Q: The target is an acylphosphatase from unclassified Bdellovibrionales, possibly one domain of it: MQCFKFVVSGRVQGVCFRASTVRFVTKTHLNIRGYVKNVSNGDVEVLAQGDSESLDVLHGWLKKGPPLAKVLSVKVVKIDSFCNYDDFKITY

The starting binder is a nanobody, numbered sequentially along its chain: QVQLVESGGGLVQAGGSLRLSCAASGFTSPIDVMAWYRQAPGKEREWVAAIYVRTGAKKYADSVKGRFTISRDNAKNTVYLQMNSLKPEDTAVYYCYVYKDEEYWGQGTQVTVSA

A: All structures and binding effects here are computed predictions that experiments would have to confirm.

Q: What does V33Y do in the binder's CDR1?

A: Predicted affinity rises, and this mutant becomes the parent sequence. Val33 rests against the target's helical Phe24 and Thr28, while Tyr33 keeps only Thr28. Nearby, the binder's Asp32 picks up Phe24 and its Thr55 reaches the target's Val57, although its Tyr52 loses a hydrogen bond to the target's His29 backbone. The larger side chain may help by resettling the surrounding loops.

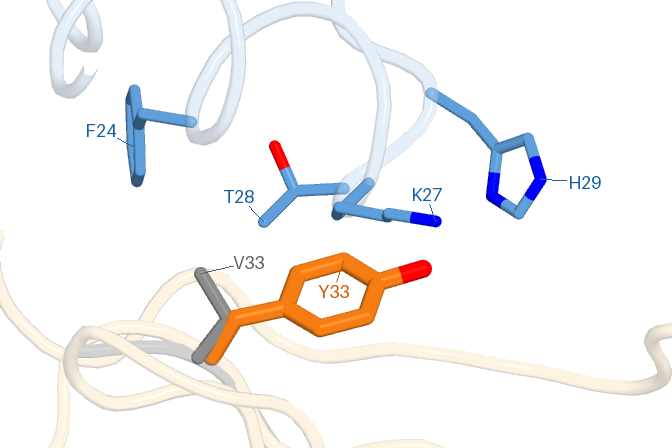
V33Y beside the target's Phe24, Lys27, Thr28 and His29, with the old side chain gray, the new one orange and target residues blue. Only one of the repeated predictions is pictured each time, with dashes for its possible hydrogen bonds; only those that persist from model to model count as bonds in the text.

Q: And Y52T, in CDR2?

A: It ranks far lower. Tyr52 lies against the target's Leu30 and Val57 and hydrogen-bonds to the Thr28 backbone. Thr52 meets only Gly60 in a shifted pose, which costs the new Asp32 and Thr55 contacts while adding others. Threonine is probably too short to fill this hydrophobic spot.

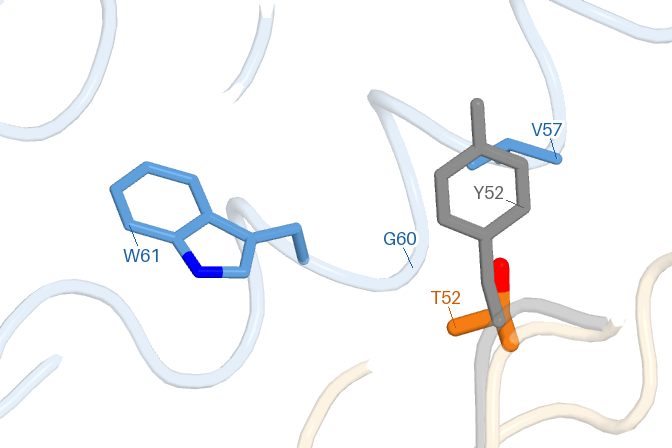
Y52T near the target's Val57, Gly60 and Trp61, with the old binder laid onto the new pose.

Q: How does R54N fare in the same loop?

A: The calculation favors it, so it joins the parent sequence. Arg54 touches the target's Gly60 and hydrogen-bonds to its backbone, whereas Asn54 bonds to the backbone of the target's Val57. A short, neutral amide may suit this helix better than a long, positive side chain near the target's Lys63 and Lys64.

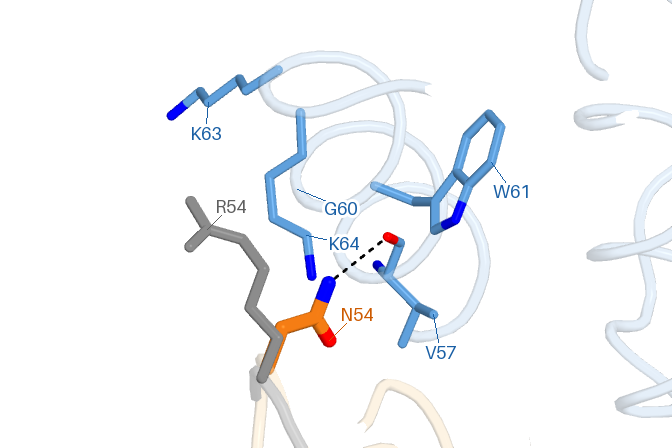
R54N with the target's Val57, Gly60, Trp61, Lys63 and Lys64.

Q: What about A57W, also in CDR2?

A: Predicted binding is stronger, and the edit is carried forward. The binder's Ala57 touches only the target's Glu53, but Trp57 spreads over both Glu53 and Ser54. The broad ring plausibly buries more of the helix surface.

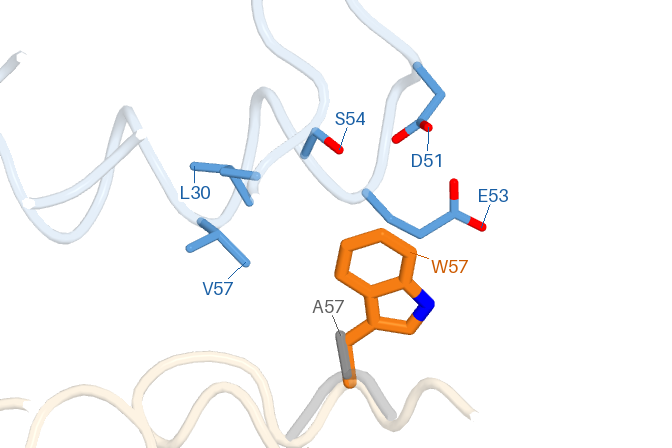
A57W with the target's Leu30, Asp51, Glu53, Ser54 and Val57.

Q: With V33Y/R54N/A57W in place, what does Y52F do?

A: The ranking is about the same, and the parent sequence keeps tyrosine. In this background Tyr52 hydrogen-bonds to the backbones of the target's Thr28 and His29. Phe52 gives up both bonds but still sits against Thr28, Leu30 and Val57. The binder's Tyr99 also loses a hydrogen bond to the target's Arg23. The ring at 52 appears to matter more than its hydroxyl.

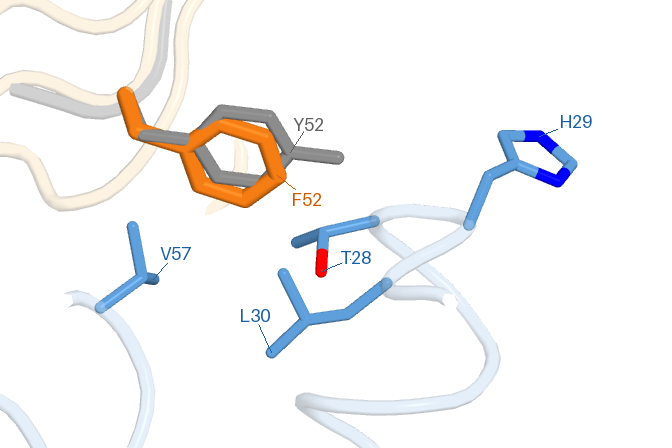
Y52F with the target's Thr28, His29, Leu30 and Val57.

Q: What happens with E103W, in CDR3?

A: Predicted affinity falls. Glu103 lies along the target's Lys27 and forms a salt bridge with it. Trp103 touches both Lys27 and Arg23 but cannot pair with either charge. On this positive patch, the wider contact apparently does not repay the loss of the acid.

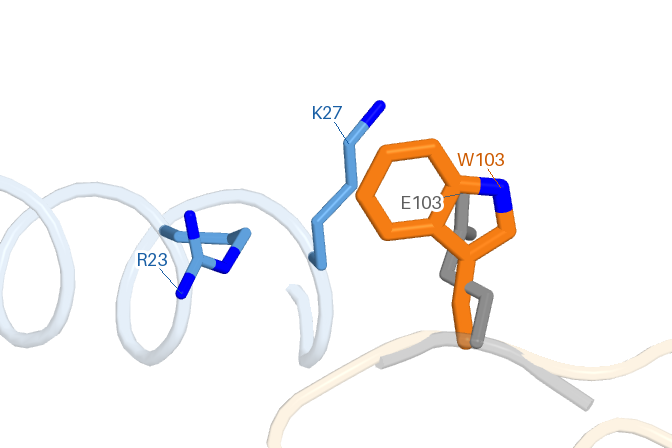
E103W with the target's Arg23 and Lys27.

Q: How does Y33F compare with the parent sequence?

A: It ranks lower. In the current model, Tyr33 both touches the target's Thr28 and hydrogen-bonds to its backbone. Phe33 keeps only the contact, suggesting that this hydroxyl is useful. The bond from the binder's Tyr99 to the target's Arg23 also disappears, but Y52F loses that with no clear penalty.

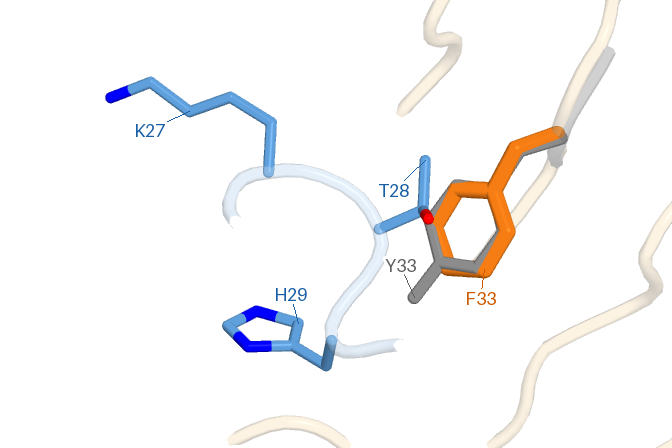
Y33F with the target's Lys27, Thr28 and His29.

Q: What is the effect of Y99A, in CDR3?

A: Predicted binding is much weaker. Tyr99 covers the target's Arg23, Phe24, Lys27 and Thr28 and hydrogen-bonds to Arg23. Ala99 only grazes Thr28. A methyl group leaves most of that helix face uncovered, which likely explains the drop.

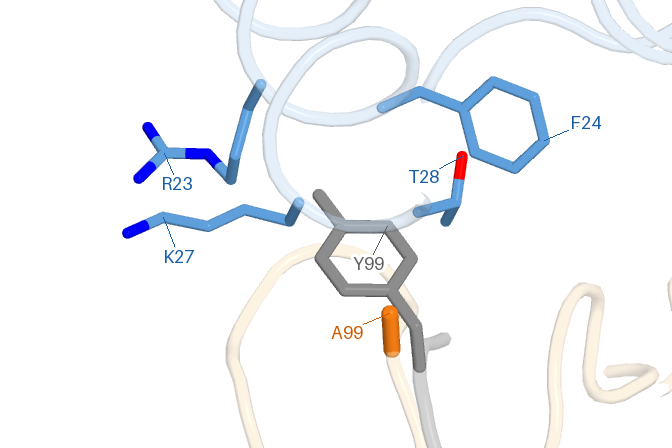
Y99A with the target's Arg23, Phe24, Lys27 and Thr28.

Q: Back in CDR2, what comes of Y52N?

A: This mutant is strongly disfavored by the calculation. Asn52 retains contact with the target's Val57, but loses tyrosine's hold on Thr28 and Leu30 and both backbone hydrogen bonds. The binder's Asn54 also loses its bond to that valine. Since phenylalanine manages without tyrosine's bonds, the missing ring is the likelier cause.

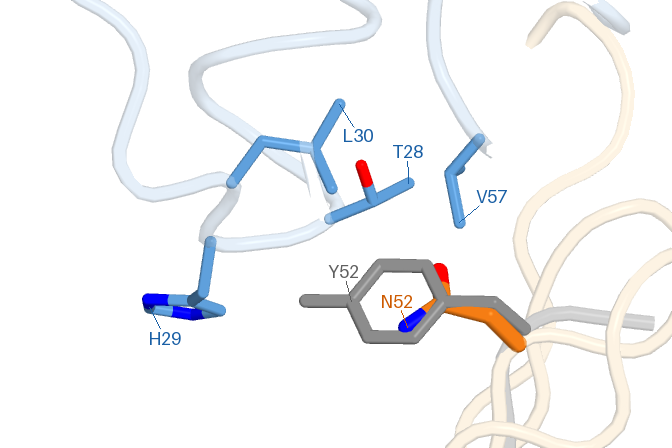
Y52N with the target's Thr28, His29, Leu30 and Val57.

Q: And Y52Q?

A: It ranks far below the parent sequence. The prediction cannot place this mutant reliably, so there are no Gln52 contacts to interpret. A flexible, polar amide is presumably a poor substitute for a ring against the target's Leu30 and Val57.

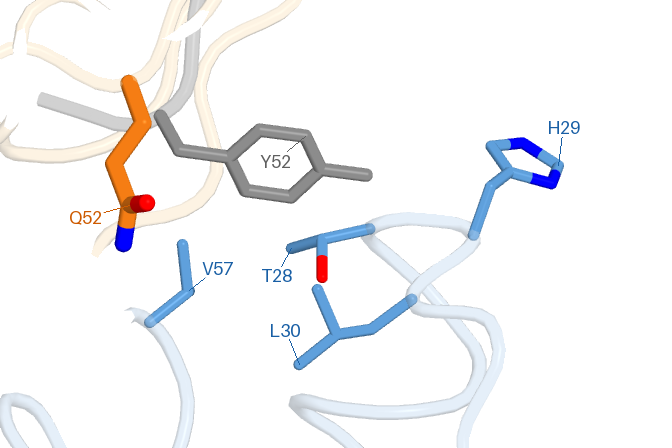
Y52Q laid onto the earlier design's pose, with the target's Thr28, His29, Leu30 and Val57.

Q: What does the calculation make of Y33G?

A: Predicted affinity falls sharply. No trustworthy binding arrangement emerges, so contacts cannot explain the result. Glycine removes the side chain that meets the target's Thr28, and it may also make CDR1 more flexible.

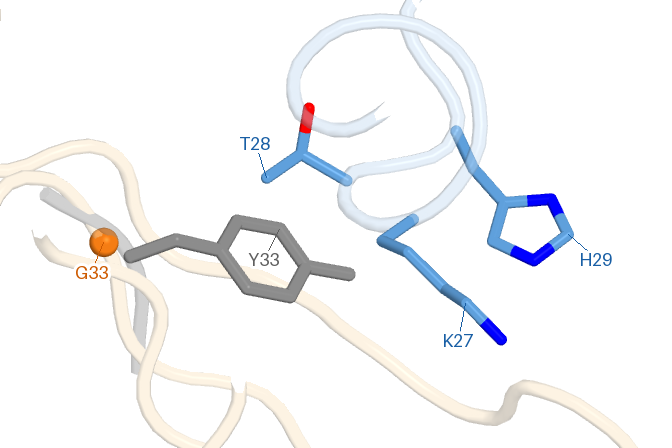
Y33G with the target's Lys27, Thr28 and His29.

Q: Where does Y99R land?

A: Far lower in the ranking. Of tyrosine's contacts, Arg99 keeps the target's Lys27, and it brings a positive charge close to the target's Arg23. The binder's Tyr97 loses its hydrogen bond to the Lys27 backbone, and its Glu103 loses both contact and salt bridge with that lysine. Repulsion probably adds to the cost of removing the ring.

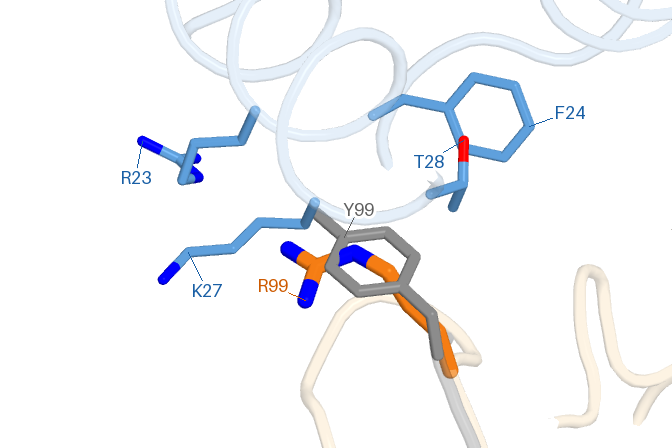
Y99R with the target's Arg23, Phe24, Lys27 and Thr28.

Q: What about D32I, in CDR1?

A: Predicted binding is weaker. Asp32 and Ile32 both lie against the target's Phe24, so the contacts do not account for the difference. A hydrophobic side chain next to an aromatic ring is no guarantee of a gain.

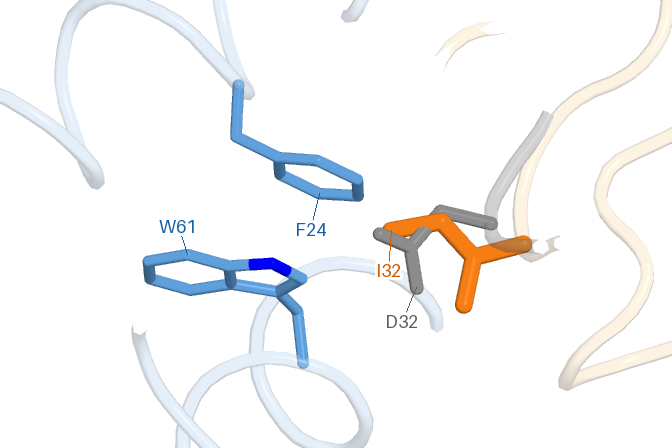
D32I with the target's Phe24 and Trp61.

Q: How does W57F turn out?

A: Predicted affinity is essentially unchanged, and tryptophan stays. Like Trp57, the binder's Phe57 touches the target's Glu53, but it trades Ser54 for the target's Val57. Either ring seems to cover enough of this helix.

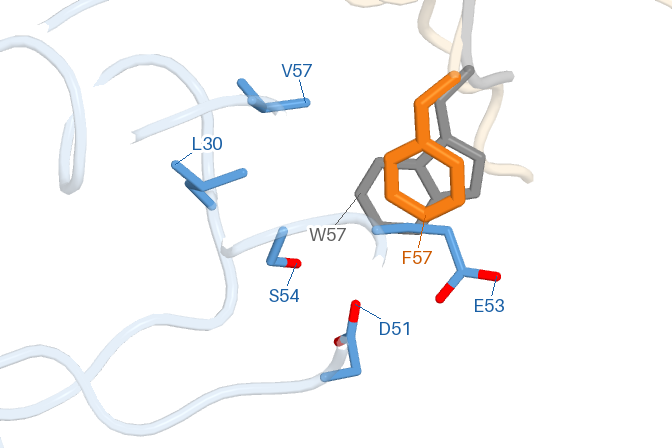
W57F with the target's Leu30, Asp51, Glu53, Ser54 and Val57.

Q: And Y33L?

A: The calculation disfavors it. Leu33 still meets the target's Thr28 but cannot make tyrosine's hydrogen bond to the backbone there. Valine, phenylalanine and leucine all touch Thr28 and all trail tyrosine, which suggests that nonpolar contact alone is not the best use of this position.

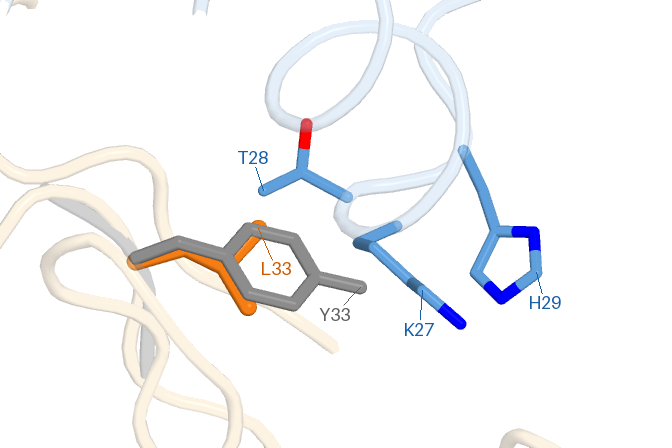
Y33L with the target's Lys27, Thr28 and His29.

Q: What follows from Y99S?

A: The mutant ranks much lower. Ser99 scarcely reaches the target's Thr28 and loses tyrosine's other contacts. The binder's Tyr97 also loses its bond to the target's Lys27 backbone, and its Thr55 leaves the target's Asp56. A hydroxyl apparently achieves little without the ring's reach and surface.

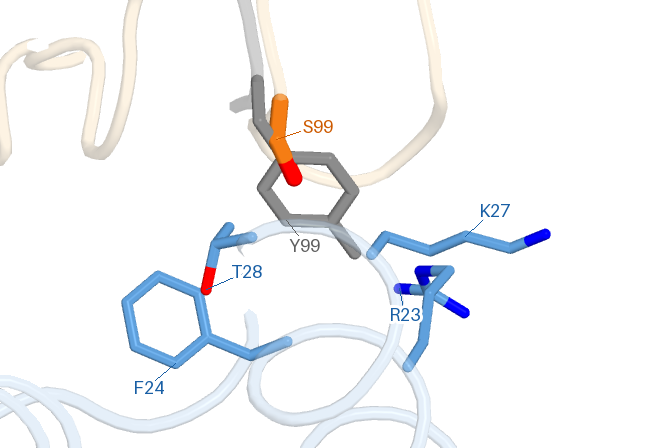
Y99S with the target's Arg23, Phe24, Lys27 and Thr28.

Q: What does Y99E do?

A: Predicted binding is far weaker. Glu99 forms a salt bridge with the target's Arg23 and touches Thr28, but gives up Phe24 and Lys27. The binder's Tyr97 loses its bond to the Lys27 backbone, and its Glu103 no longer packs against that lysine. Even a complementary charge seems unable to replace the ring's broad coverage.

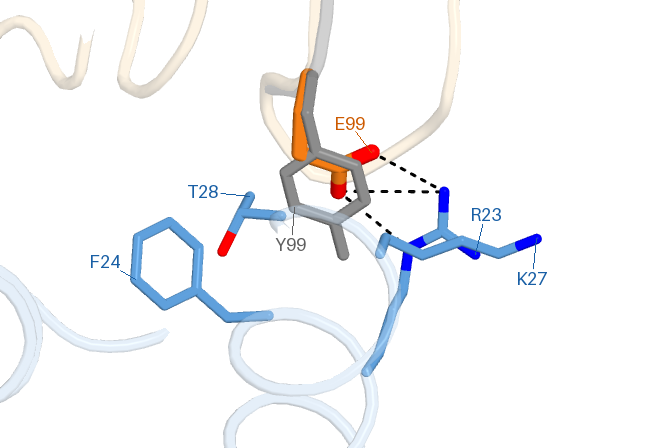
Y99E with the target's Arg23, Phe24, Lys27 and Thr28.

Q: Which design comes out best overall?

A: V33Y/R54N/A57W, which ranks far higher than the start and has a confidently predicted interface: QVQLVESGGGLVQAGGSLRLSCAASGFTSPIDYMAWYRQAPGKEREWVAAIYVNTGWKKYADSVKGRFTISRDNAKNTVYLQMNSLKPEDTAVYYCYVYKDEEYWGQGTQVTVSA

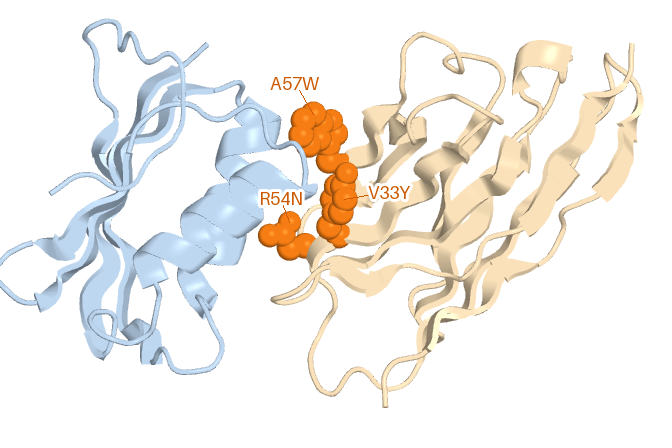
The whole final complex, with the target pale blue, the binder pale orange and the side chains that differ from the start as orange spheres.

Q: What does this target want from a binder?

A: The predictions favor aromatic side chains at the binder's positions 99, 52 and 33. Tyr99 covers the target's helix from Arg23 to Thr28. Position 52 takes tyrosine or phenylalanine against the target's Thr28, Leu30 and Val57. Position 33 prefers tyrosine, probably in part for its bond to the Thr28 backbone.

Around these, the calculation favors tryptophan or phenylalanine at binder position 57, over the target's Glu53, and asparagine over arginine at 54. It also prefers keeping the binder's Asp32, and its Glu103 paired with the target's Lys27. The binder's Tyr37, Trp47 and Lys59 meet the target's His29 in the final model, and its Tyr97 and Asp101 also contribute contacts, but no mutant tests them.

The largest predicted losses come from small or charged side chains at 99, nonaromatic polar ones at 52, and glycine at 33. Those are the edits to avoid, along with trading the acids at 32 and 103 for hydrophobic bulk.